# Exploring a minibinder for a winged helix-turn-helix regulator

Our target is a winged helix-turn-helix transcriptional regulator from Bacillota.

Target sequence: MTEQRAAIRRIMIAVNRIENIYEKISKELGVKANIIRLLYALDDGIPHSQKQICEEWLFPRTTLNTITKECVEKGYITLEQIPGKRREMNICLTEAGRSYARESLDKIYNAEETALEKASPNATMIDELENFCDELKIAFKV

Starting minibinder: SEMRELNSRIHSLDEAAMRLVGLDPDEDDFTMDELLAKVRENAAAGDPDYQVALVLLDEAKEFSDYANSQ

Modelled complex:
Amino acid sequence: MTEQRAAIRRIMIAVNRIENIYEKISKELGVKANIIRLLYALDDGIPHSQKQICEEWLFPRTTLNTITKECVEKGYITLEQIPGKRREMNICLTEAGRSYARESLDKIYNAEETALEKASPNATMIDELENFCDELKIAFKV
Amino acid sequence: SEMRELNSRIHSLDEAAMRLVGLDPDEDDFTMDELLAKVRENAAAGDPDYQVALVLLDEAKEFSDYANSQ
Repeated sequence: MTEQRAAIRRIMIAVNRIENIYEKISKELGVKANIIRLLYALDDGIPHSQKQICEEWLFPRTTLNTITKECVEKGYITLEQIPGKRREMNICLTEAGRSYARESLDKIYNAEETALEKASPNATMIDELENFCDELKIAFKV
Repeated sequence: SEMRELNSRIHSLDEAAMRLVGLDPDEDDFTMDELLAKVRENAAAGDPDYQVALVLLDEAKEFSDYANSQ
């Protein structure tokens, strides 16, 4: 196995380990996993289109539509029309949704901050990972 | 992960079913239940593409219900 192949394998294993950790924690939280994922996706303080959420967070569109309808009915989100777009909507947390997201995700956020602080990654790590993702997309022509 | 695999299967089944009946997954704004209701109505009217789409969406609904219970 070449050094290049070994490095790529280590990246893929690390991604799988992260996914497995989050899957275990999600089962412990008492909130539906798809709702936790949506709240996590929305809790960065900026508007997100439905298409962006599906693409970046890997929701099936029918699943996202079902969950957003539930969250609208519960008062956690609003759907806001995007200027110049007929069908595309922004998903926005309400004040109640923001409170529910923070309460639901508090344990996750604390653990993430602790892990990041202890790992103390080089400042360029995030950019390097994002660049690899971009080049992989180009190489697969997707 | 189990959730990633479920979402991938739901996405594939939804897309295949919507293509069969001329719907655009990126533009048509259906919940799972809304899509099923539309497909069941047209399948009951005898449209063979809708009958195949119904089989796919019944399976997608099972995966979706399981995923949403997690």

Every structure and binding effect we discuss is a computed prediction, and nothing has been measured.

## 1. F30Y

Our first mutant, F30Y, ranks about level with the starting design. The binder's Phe30 sits in a loop and hydrogen-bonds through its backbone to the target's Asn65. Tyrosine keeps that bond, so the added hydroxyl apparently contributes little. The starting design remains our template, the best design so far, from which the next mutant is made.

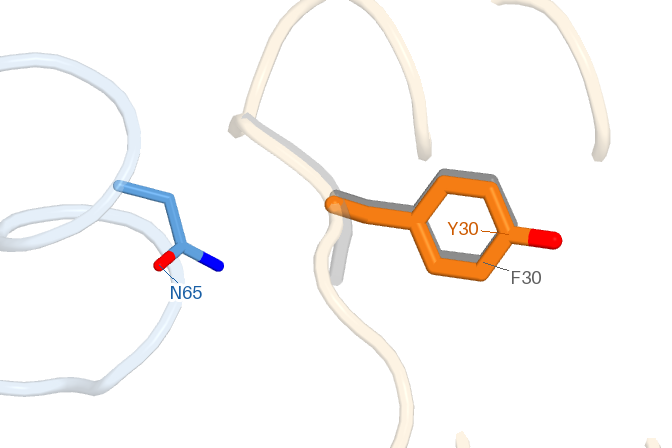
F30Y beside target Asn65, with the old side chain gray, the new one orange and the target residue blue. Each close-up shows one of several predicted models, with close polar atoms joined by dashes; the discussion ignores those that don't recur across predictions.

## 2. N7V

The replacement N7V is predicted to diminish binding sharply. Asn7, in the binder's first helix, rests against the target's Pro60, and with valine there is no reliable bound arrangement. Valine lacks the polar amide and branches close to the backbone, which may suit neither this surface nor the helix. We keep asparagine.

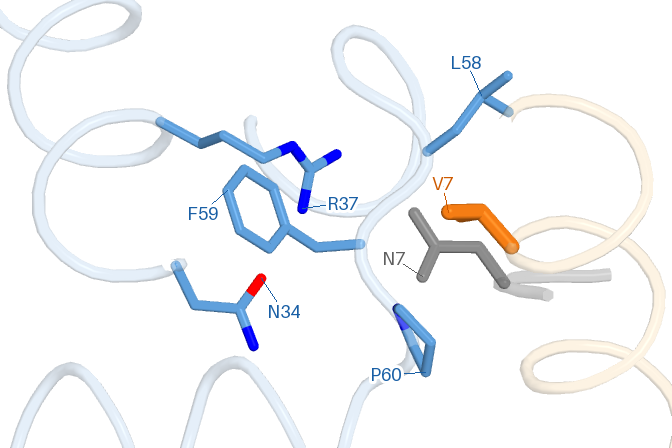
N7V near target Asn34, Arg37 and Pro60.

## 3. I10K, D26F, D28M, S64T

Together, I10K, D26F, D28M and S64T rank far worse. In the template, Ile10 lies against target Pro60 and Asp28 forms a salt bridge with target Arg87, while the binder's Asp26 and Ser64 only graze the surface. The mutant cannot be placed with confidence. Losing a nonpolar contact and a charge pair could explain this, but we cannot separate the replacements.

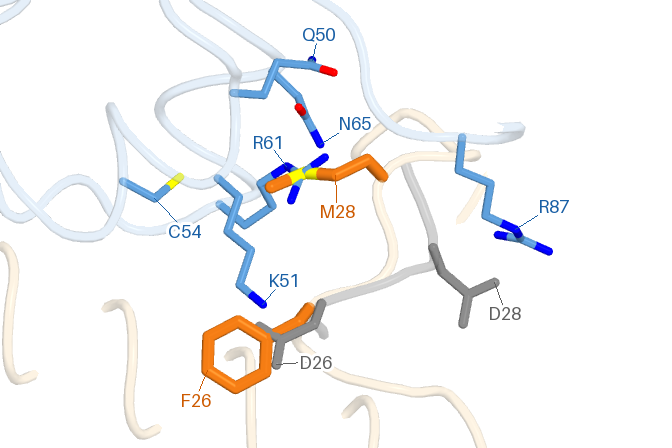
D26F and D28M, overlaid on the template's pose, near target Lys51, Arg61 and Arg87.

## 4. S1K, N7F, E27I, F30M

Next come S1K, N7F, E27I and F30M, and the mutant underperforms badly in silico. No dependable pose emerges. The binder's Ser1 is peripheral, and its Glu27 and Phe30 use backbone atoms to bond with target Arg87 and Asn65. The earlier valine result makes the loss of binder Asn7 beside target Pro60 our natural suspect, though an unproven one.

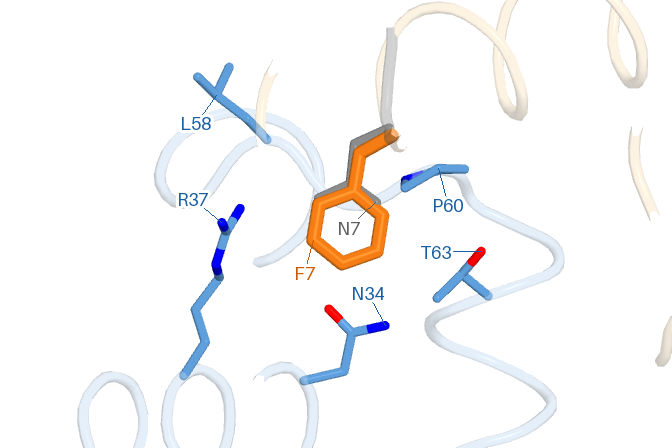
N7F, overlaid on the template's pose, near target Leu58, Pro60 and Thr63.

## 5. D14G

With D14G alone, the design comes out far behind in the prediction. Asp14, on the binder's first helix, sits against target Thr62 and hydrogen-bonds to it. Glycine removes that side chain, and the complex becomes uncertain. The missing bond probably matters, and glycine's flexibility may also loosen the helix.

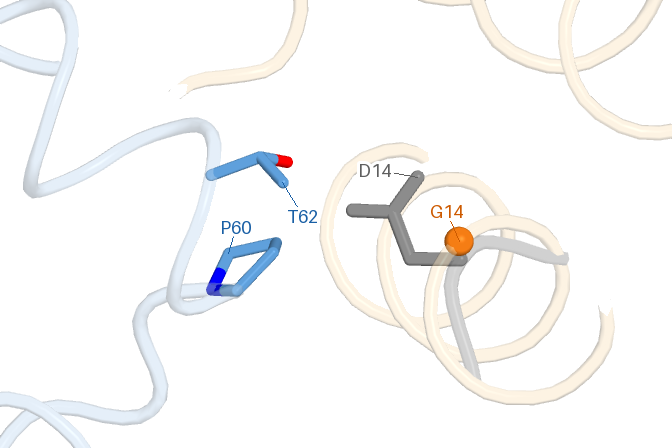
D14G, overlaid on the template's pose, beside target Pro60 and Thr62.

## 6. D29N

The D29N mutant outperforms the template in silico. Asp29 in the binder's loop hydrogen-bonds to target Asn65, whereas asparagine bonds to target Arg61 and the backbone of target Arg87. An amide can donate as well as accept hydrogen bonds, which may let the loop find these partners. This mutant becomes the template.

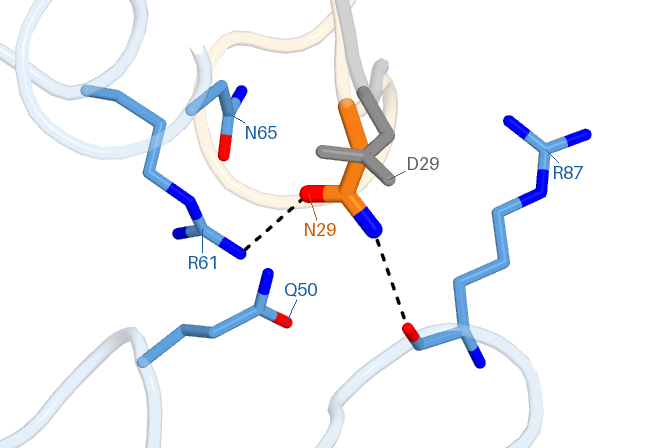
D29N among target Arg61, Asn65 and Arg87.

## 7. F30Y, T31D, K61N, F63K

Combining F30Y, T31D, K61N and F63K is predicted to boost binding, and we carry all four forward. The pose shifts. Binder position 30 exchanges its backbone bond to target Asn65 for contact with target Arg87. Position 31 leaves the target's Asn65 and Thr66 and just brushes that arginine. In the binder's third helix, Asn61 now meets target Thr62, while position 63 still has no lasting contact.

Elsewhere, binder Asp14 gains hydrogen bonds to the backbone of target Arg61 and Thr62, and binder Glu15 gains a salt bridge to target Arg61. Binder Asn29 loses its bond to that arginine, and binder Glu2 loses both a backbone bond and a like-charge encounter with target Glu23. The new seating may explain the gain, but no single replacement can claim it.

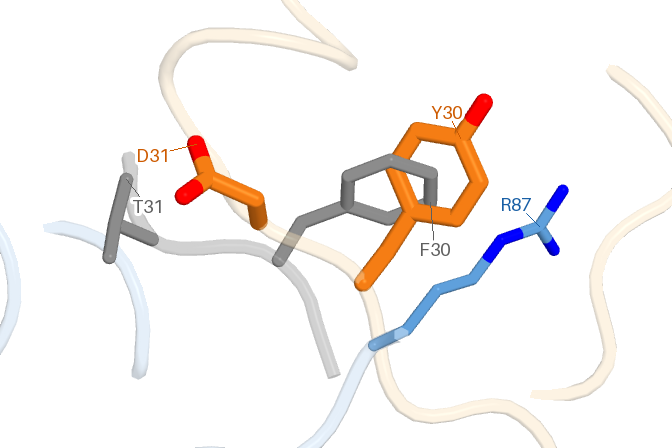
T31D and F30Y beside target Arg87, with the old binder overlaid on the new pose.

## 8. V21A, N29D, S69A

The mutant with V21A, N29D and S69A ranks better and becomes our template. In the shifted pose, binder Asn29 leans on target Lys51 and Glu88. Aspartate instead hydrogen-bonds to the backbone of target Arg86, Arg87 and Glu88, despite that glutamate's like charge. Binder Asp31 also settles against target Arg87. The binder's Ala21 makes no persistent contact, and its Ala69 only skims target Lys32.

Notice that we have reversed an earlier gain. A carboxylate suits backbone NH groups, so the preferred residue may depend on the pose, although the alanines could also contribute.

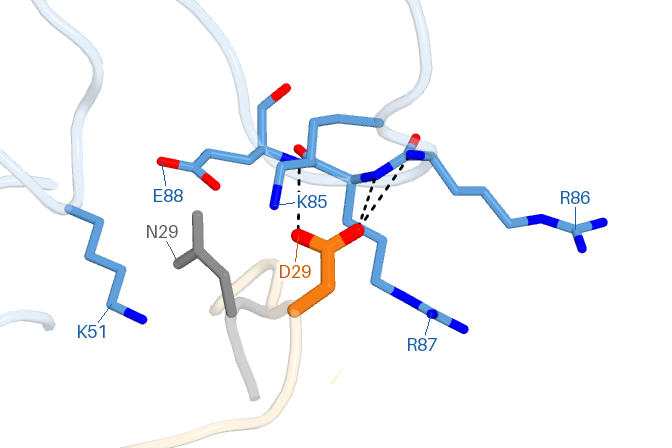
N29D beside target Lys51 and the stretch from Lys85 to Glu88.

## 9. D14W

D14W is expected to hurt binding severely. Tryptophan lies against target Arg61 but gives up the aspartate's hydrogen bonds to target Arg61 and Thr62. The binder's Glu15, Met18 and Pro25 lose their hold on that arginine too. New contacts, from binder Ser1 to target Glu19 and binder Met32 to target Thr62, do not compensate. The bulky ring seems to disrupt a whole neighborhood.

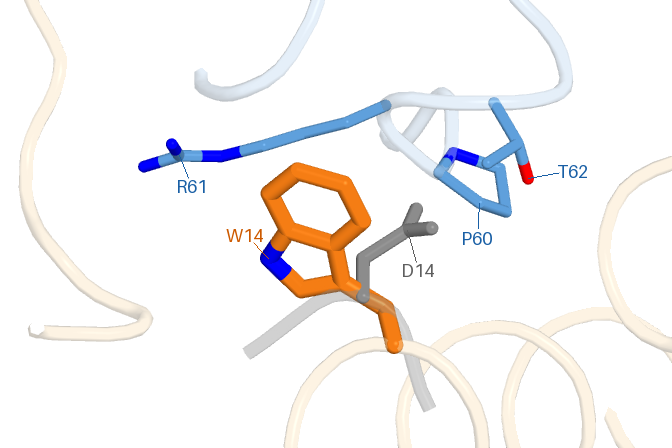
D14W beside target Pro60, Arg61 and Thr62.

## 10. R4E, M32Q, E34D

With R4E, M32Q and E34D, the mutant ranks far worse, and its placement is unreliable. The template's Arg4 forms a salt bridge with target Glu19, which a glutamate would likely repel. In the binder's second helix, Met32 contacts target Arg61 and Asn65, and Glu34 pairs with target Arg87. Making the former more polar and the latter shorter could add to the damage.

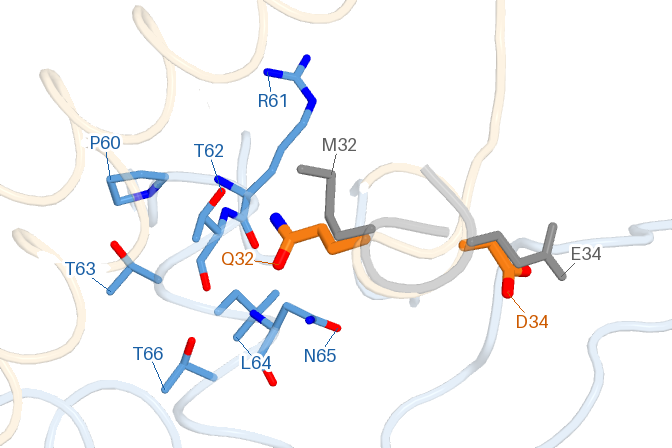
M32Q and E34D, overlaid on the template's pose, near target Arg61, Thr62 and Asn65.

## 11. Y30N

Y30N leaves predicted binding essentially unchanged. The binder's Tyr30 rests on target Arg61. Asparagine keeps that contact, adds a hydrogen bond to it and reaches target Lys51. Meanwhile, binder Asp29 loses its bonds to the backbone of target Arg86 and Glu88. Gains and losses appear to cancel, and the template keeps tyrosine.

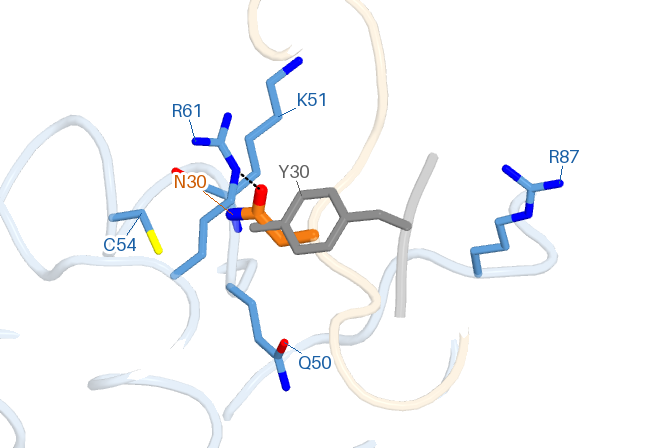
Y30N near target Lys51, Arg61 and Arg87.

## 12. I10V

In the prediction, I10V comes out about even. Valine meets target Pro60 just as isoleucine does, though binder Asp29 slips off target Glu88. A slightly smaller nonpolar side chain seems sufficient here, but it offers no advantage, so isoleucine stays.

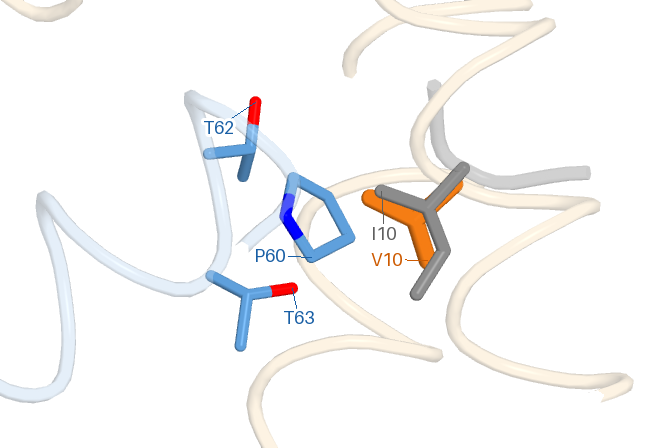
I10V near target Pro60, Thr62 and Thr63.

## 13. D33H, E34Y, L57R, S64L

The set D33H, E34Y, L57R and S64L underperforms by a wide margin in silico, yielding no trustworthy complex. It removes the acids that pair with target Lys69 and Arg87. It also puts bulky leucine where binder Ser64 hydrogen-bonds to target Thr63, while binder Leu57 has only a glancing contact to lose. Lost charge pairing and crowding are both plausible causes.

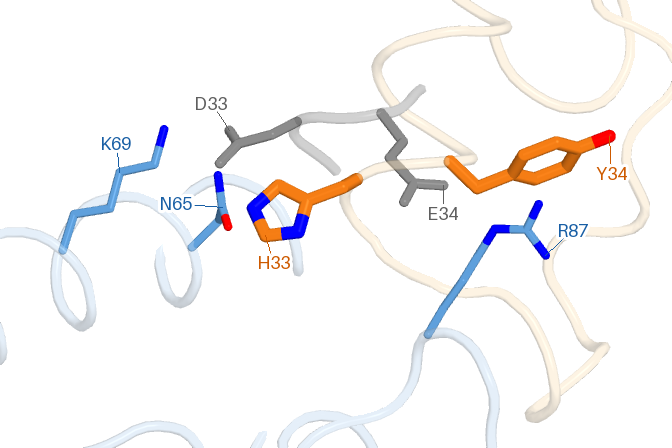
D33H and E34Y, overlaid on the template's pose, near target Asn65, Lys69 and Arg87.

## 14. S1Y, P25N, Y30W, L57A

Now take S1Y, P25N, Y30W and L57A, which come out far behind in the prediction. The binder has no convincing placement. In the template, Ser1 and Leu57 hardly reach the target, but Pro25 bonds through its backbone to target Arg61, and Tyr30 lies against the same arginine. Removing a rigid proline while enlarging the ring might unsettle this loop.

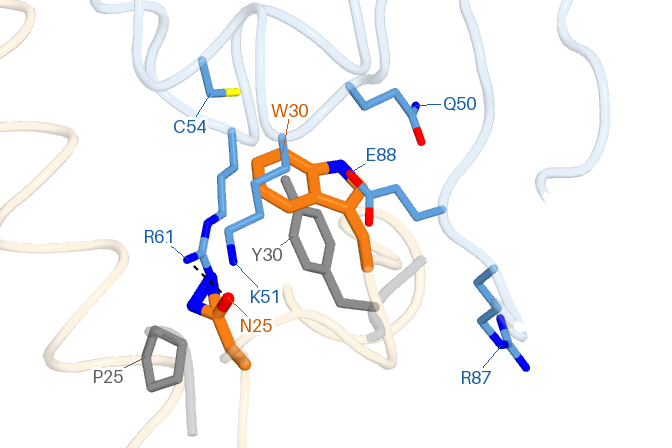
Y30W and P25N near target Lys51, Arg61 and Arg87.

## 15. N7A, D26S, L57V, Q70V

N7A, D26S, L57V and Q70V are together predicted to diminish binding greatly, and the pose is left in doubt. Binder Asp26 bonds to target Lys51 through its backbone, and the binder's Leu57 and Gln70 make only faint contact. Suspicion again falls on losing binder Asn7 beside target Pro60. Alanine is small, so if that is the cause, crowding cannot be the whole story.

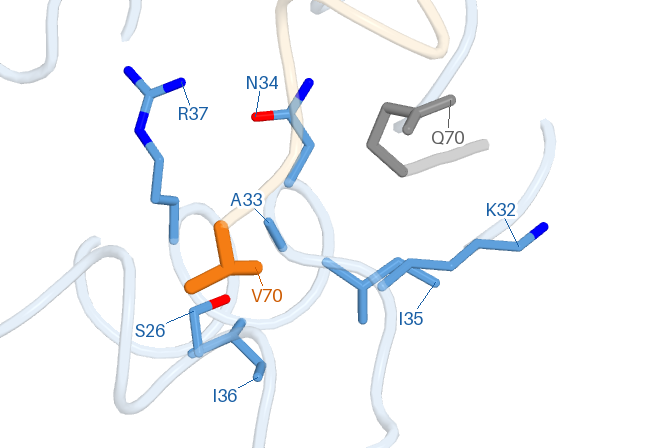
Q70V, overlaid on the template's pose, near target Lys32, Ala33 and Asn34.

## 16. E15Q, Y30M, D65H

The mutant carrying E15Q, Y30M and D65H ranks worse. The binder's neutral Gln15 loses the salt bridge to target Arg61, and its Met30 scarcely reaches that arginine. The loop also loses hydrogen bonds to target Lys51, Arg86 and Arg87. Binder His65 gains contact with target Thr66, and binder Asp28 gains a backbone bond to target Arg61, but the losses apparently weigh more.

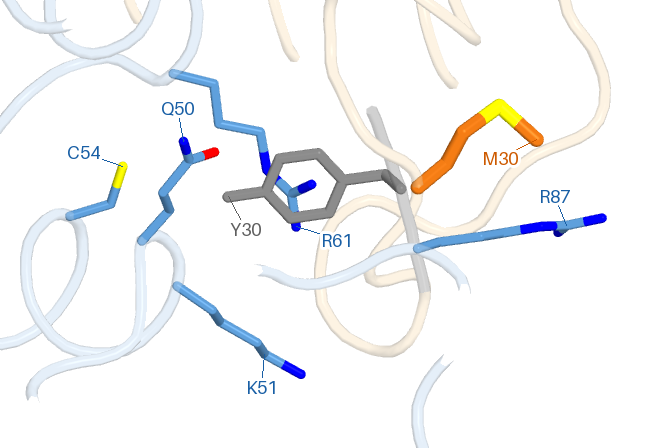
Y30M near target Lys51, Arg61 and Arg87.

## 17. D26A, Y30R, A60G

Making D26A, Y30R and A60G together is expected to hurt binding badly. Binder Ala26 retains the backbone bond to target Lys51. Binder Arg30 makes a backbone bond to target Arg61 but brings positive charge against target Arg87, and binder Gly60 nearly loses contact with target Thr62.

The binder's Glu15 salt bridge disappears, as do its Asp29 bonds to target Arg86 and Arg87. New links from binder Asp28 to target Arg61 and binder Asn68 to target Thr66 do not rescue it. Repulsion and a more flexible helix may both contribute.

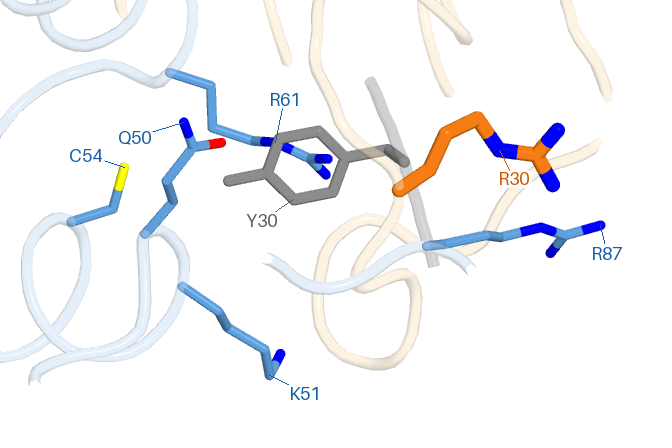
Y30R near target Lys51, Arg61 and Arg87.

## 18. I10F, D14N, N68W

With I10F, D14N and N68W, the design underperforms heavily in silico and finds no credible pose. Phenylalanine adds bulk beside target Pro60, and asparagine removes the charge from binder Asp14. Tryptophan replaces binder Asn68, which hydrogen-bonds to target Asn34 and the backbone of target Thr63. Any of these could disturb a close fit.

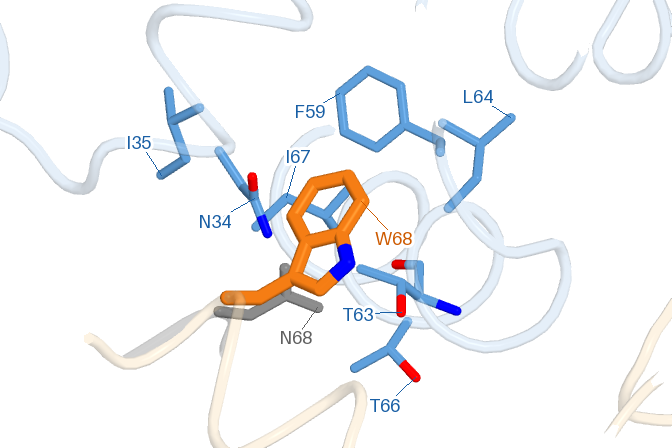
N68W, overlaid on the template's pose, near target Asn34, Thr63 and Ile67.

## 19. H11A, M32Q, D33V, E34R

The combination H11A, M32Q, D33V and E34R ranks far worse, with no reliable bound structure. Binder His11 is marginal to the interface, but binder Met32 lies against target Arg61 and Asn65. Valine cannot reproduce binder Asp33's polar links to target Asn65 and Lys69, and E34R reverses the charge facing target Arg87. A mismatch with this basic surface is a likely explanation.

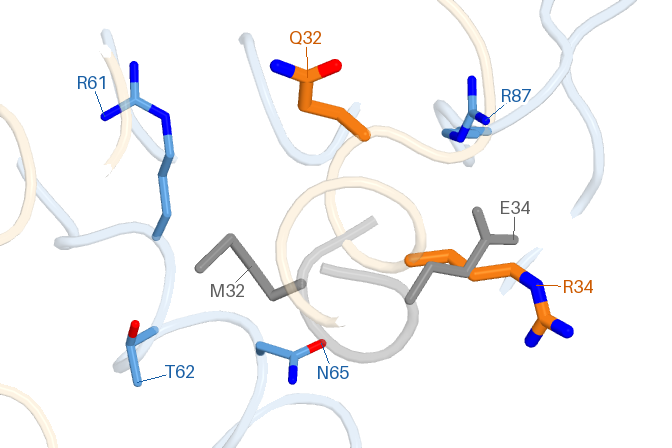
E34R and M32Q, overlaid on the template's pose, near target Arg61, Asn65 and Arg87.

## What this target wants from a binder

Our best design is mutant 8, which ranks far better than the start and has a confidently predicted interface. It carries V21A, F30Y, T31D, K61N, F63K and S69A, with position 29 back at aspartate.

Final sequence: SEMRELNSRIHSLDEAAMRLAGLDPDEDDYDMDELLAKVRENAAAGDPDYQVALVLLDEANEKSDYANAQ

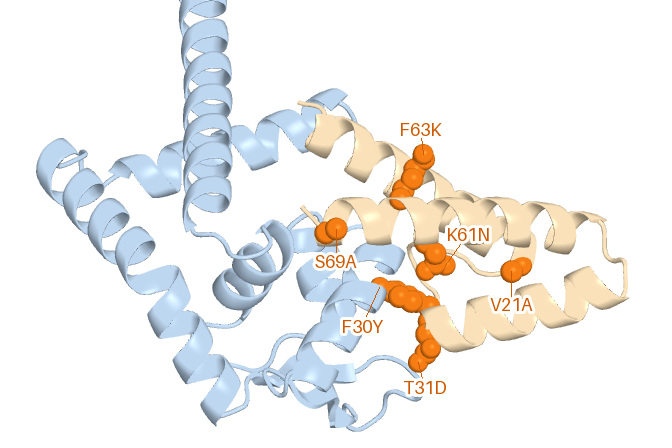
The final complex, with the target pale blue, the binder pale orange and side chains that differ from the start as orange spheres.

The predictions favor a binder built around the target's stretch from Pro60 to Thr63. The clearest evidence, from single replacements, supports the binder's Asn7 against that proline and its Asp14 hydrogen-bonding to target Arg61 and Thr62. Binder position 10 accepts either isoleucine or valine.

Around this center, they favor complementary charges: the binder's Arg4, Glu15, Asp33 and Glu34 meet the target's Glu19, Arg61, Lys69 and Arg87, respectively. In the final pose, binder Asp29 holds the target's backbone from Arg86 to Glu88, and binder Met32 lies on target Arg61 and Asn65. The binder's third helix offers small or polar side chains at Ala60, Asn61, Ser64 and Asn68. These preferences are less certain, because they rest on modelled contacts and combined replacements. Binder position 30 is more forgiving, accepting tyrosine or asparagine.

The predictions argue against valine at binder position 7 and glycine or tryptophan at 14. More tentatively, they discourage removing the acids that face basic target residues, placing positive charge beside target Arg87, and putting bulky groups where small polar side chains make hydrogen bonds.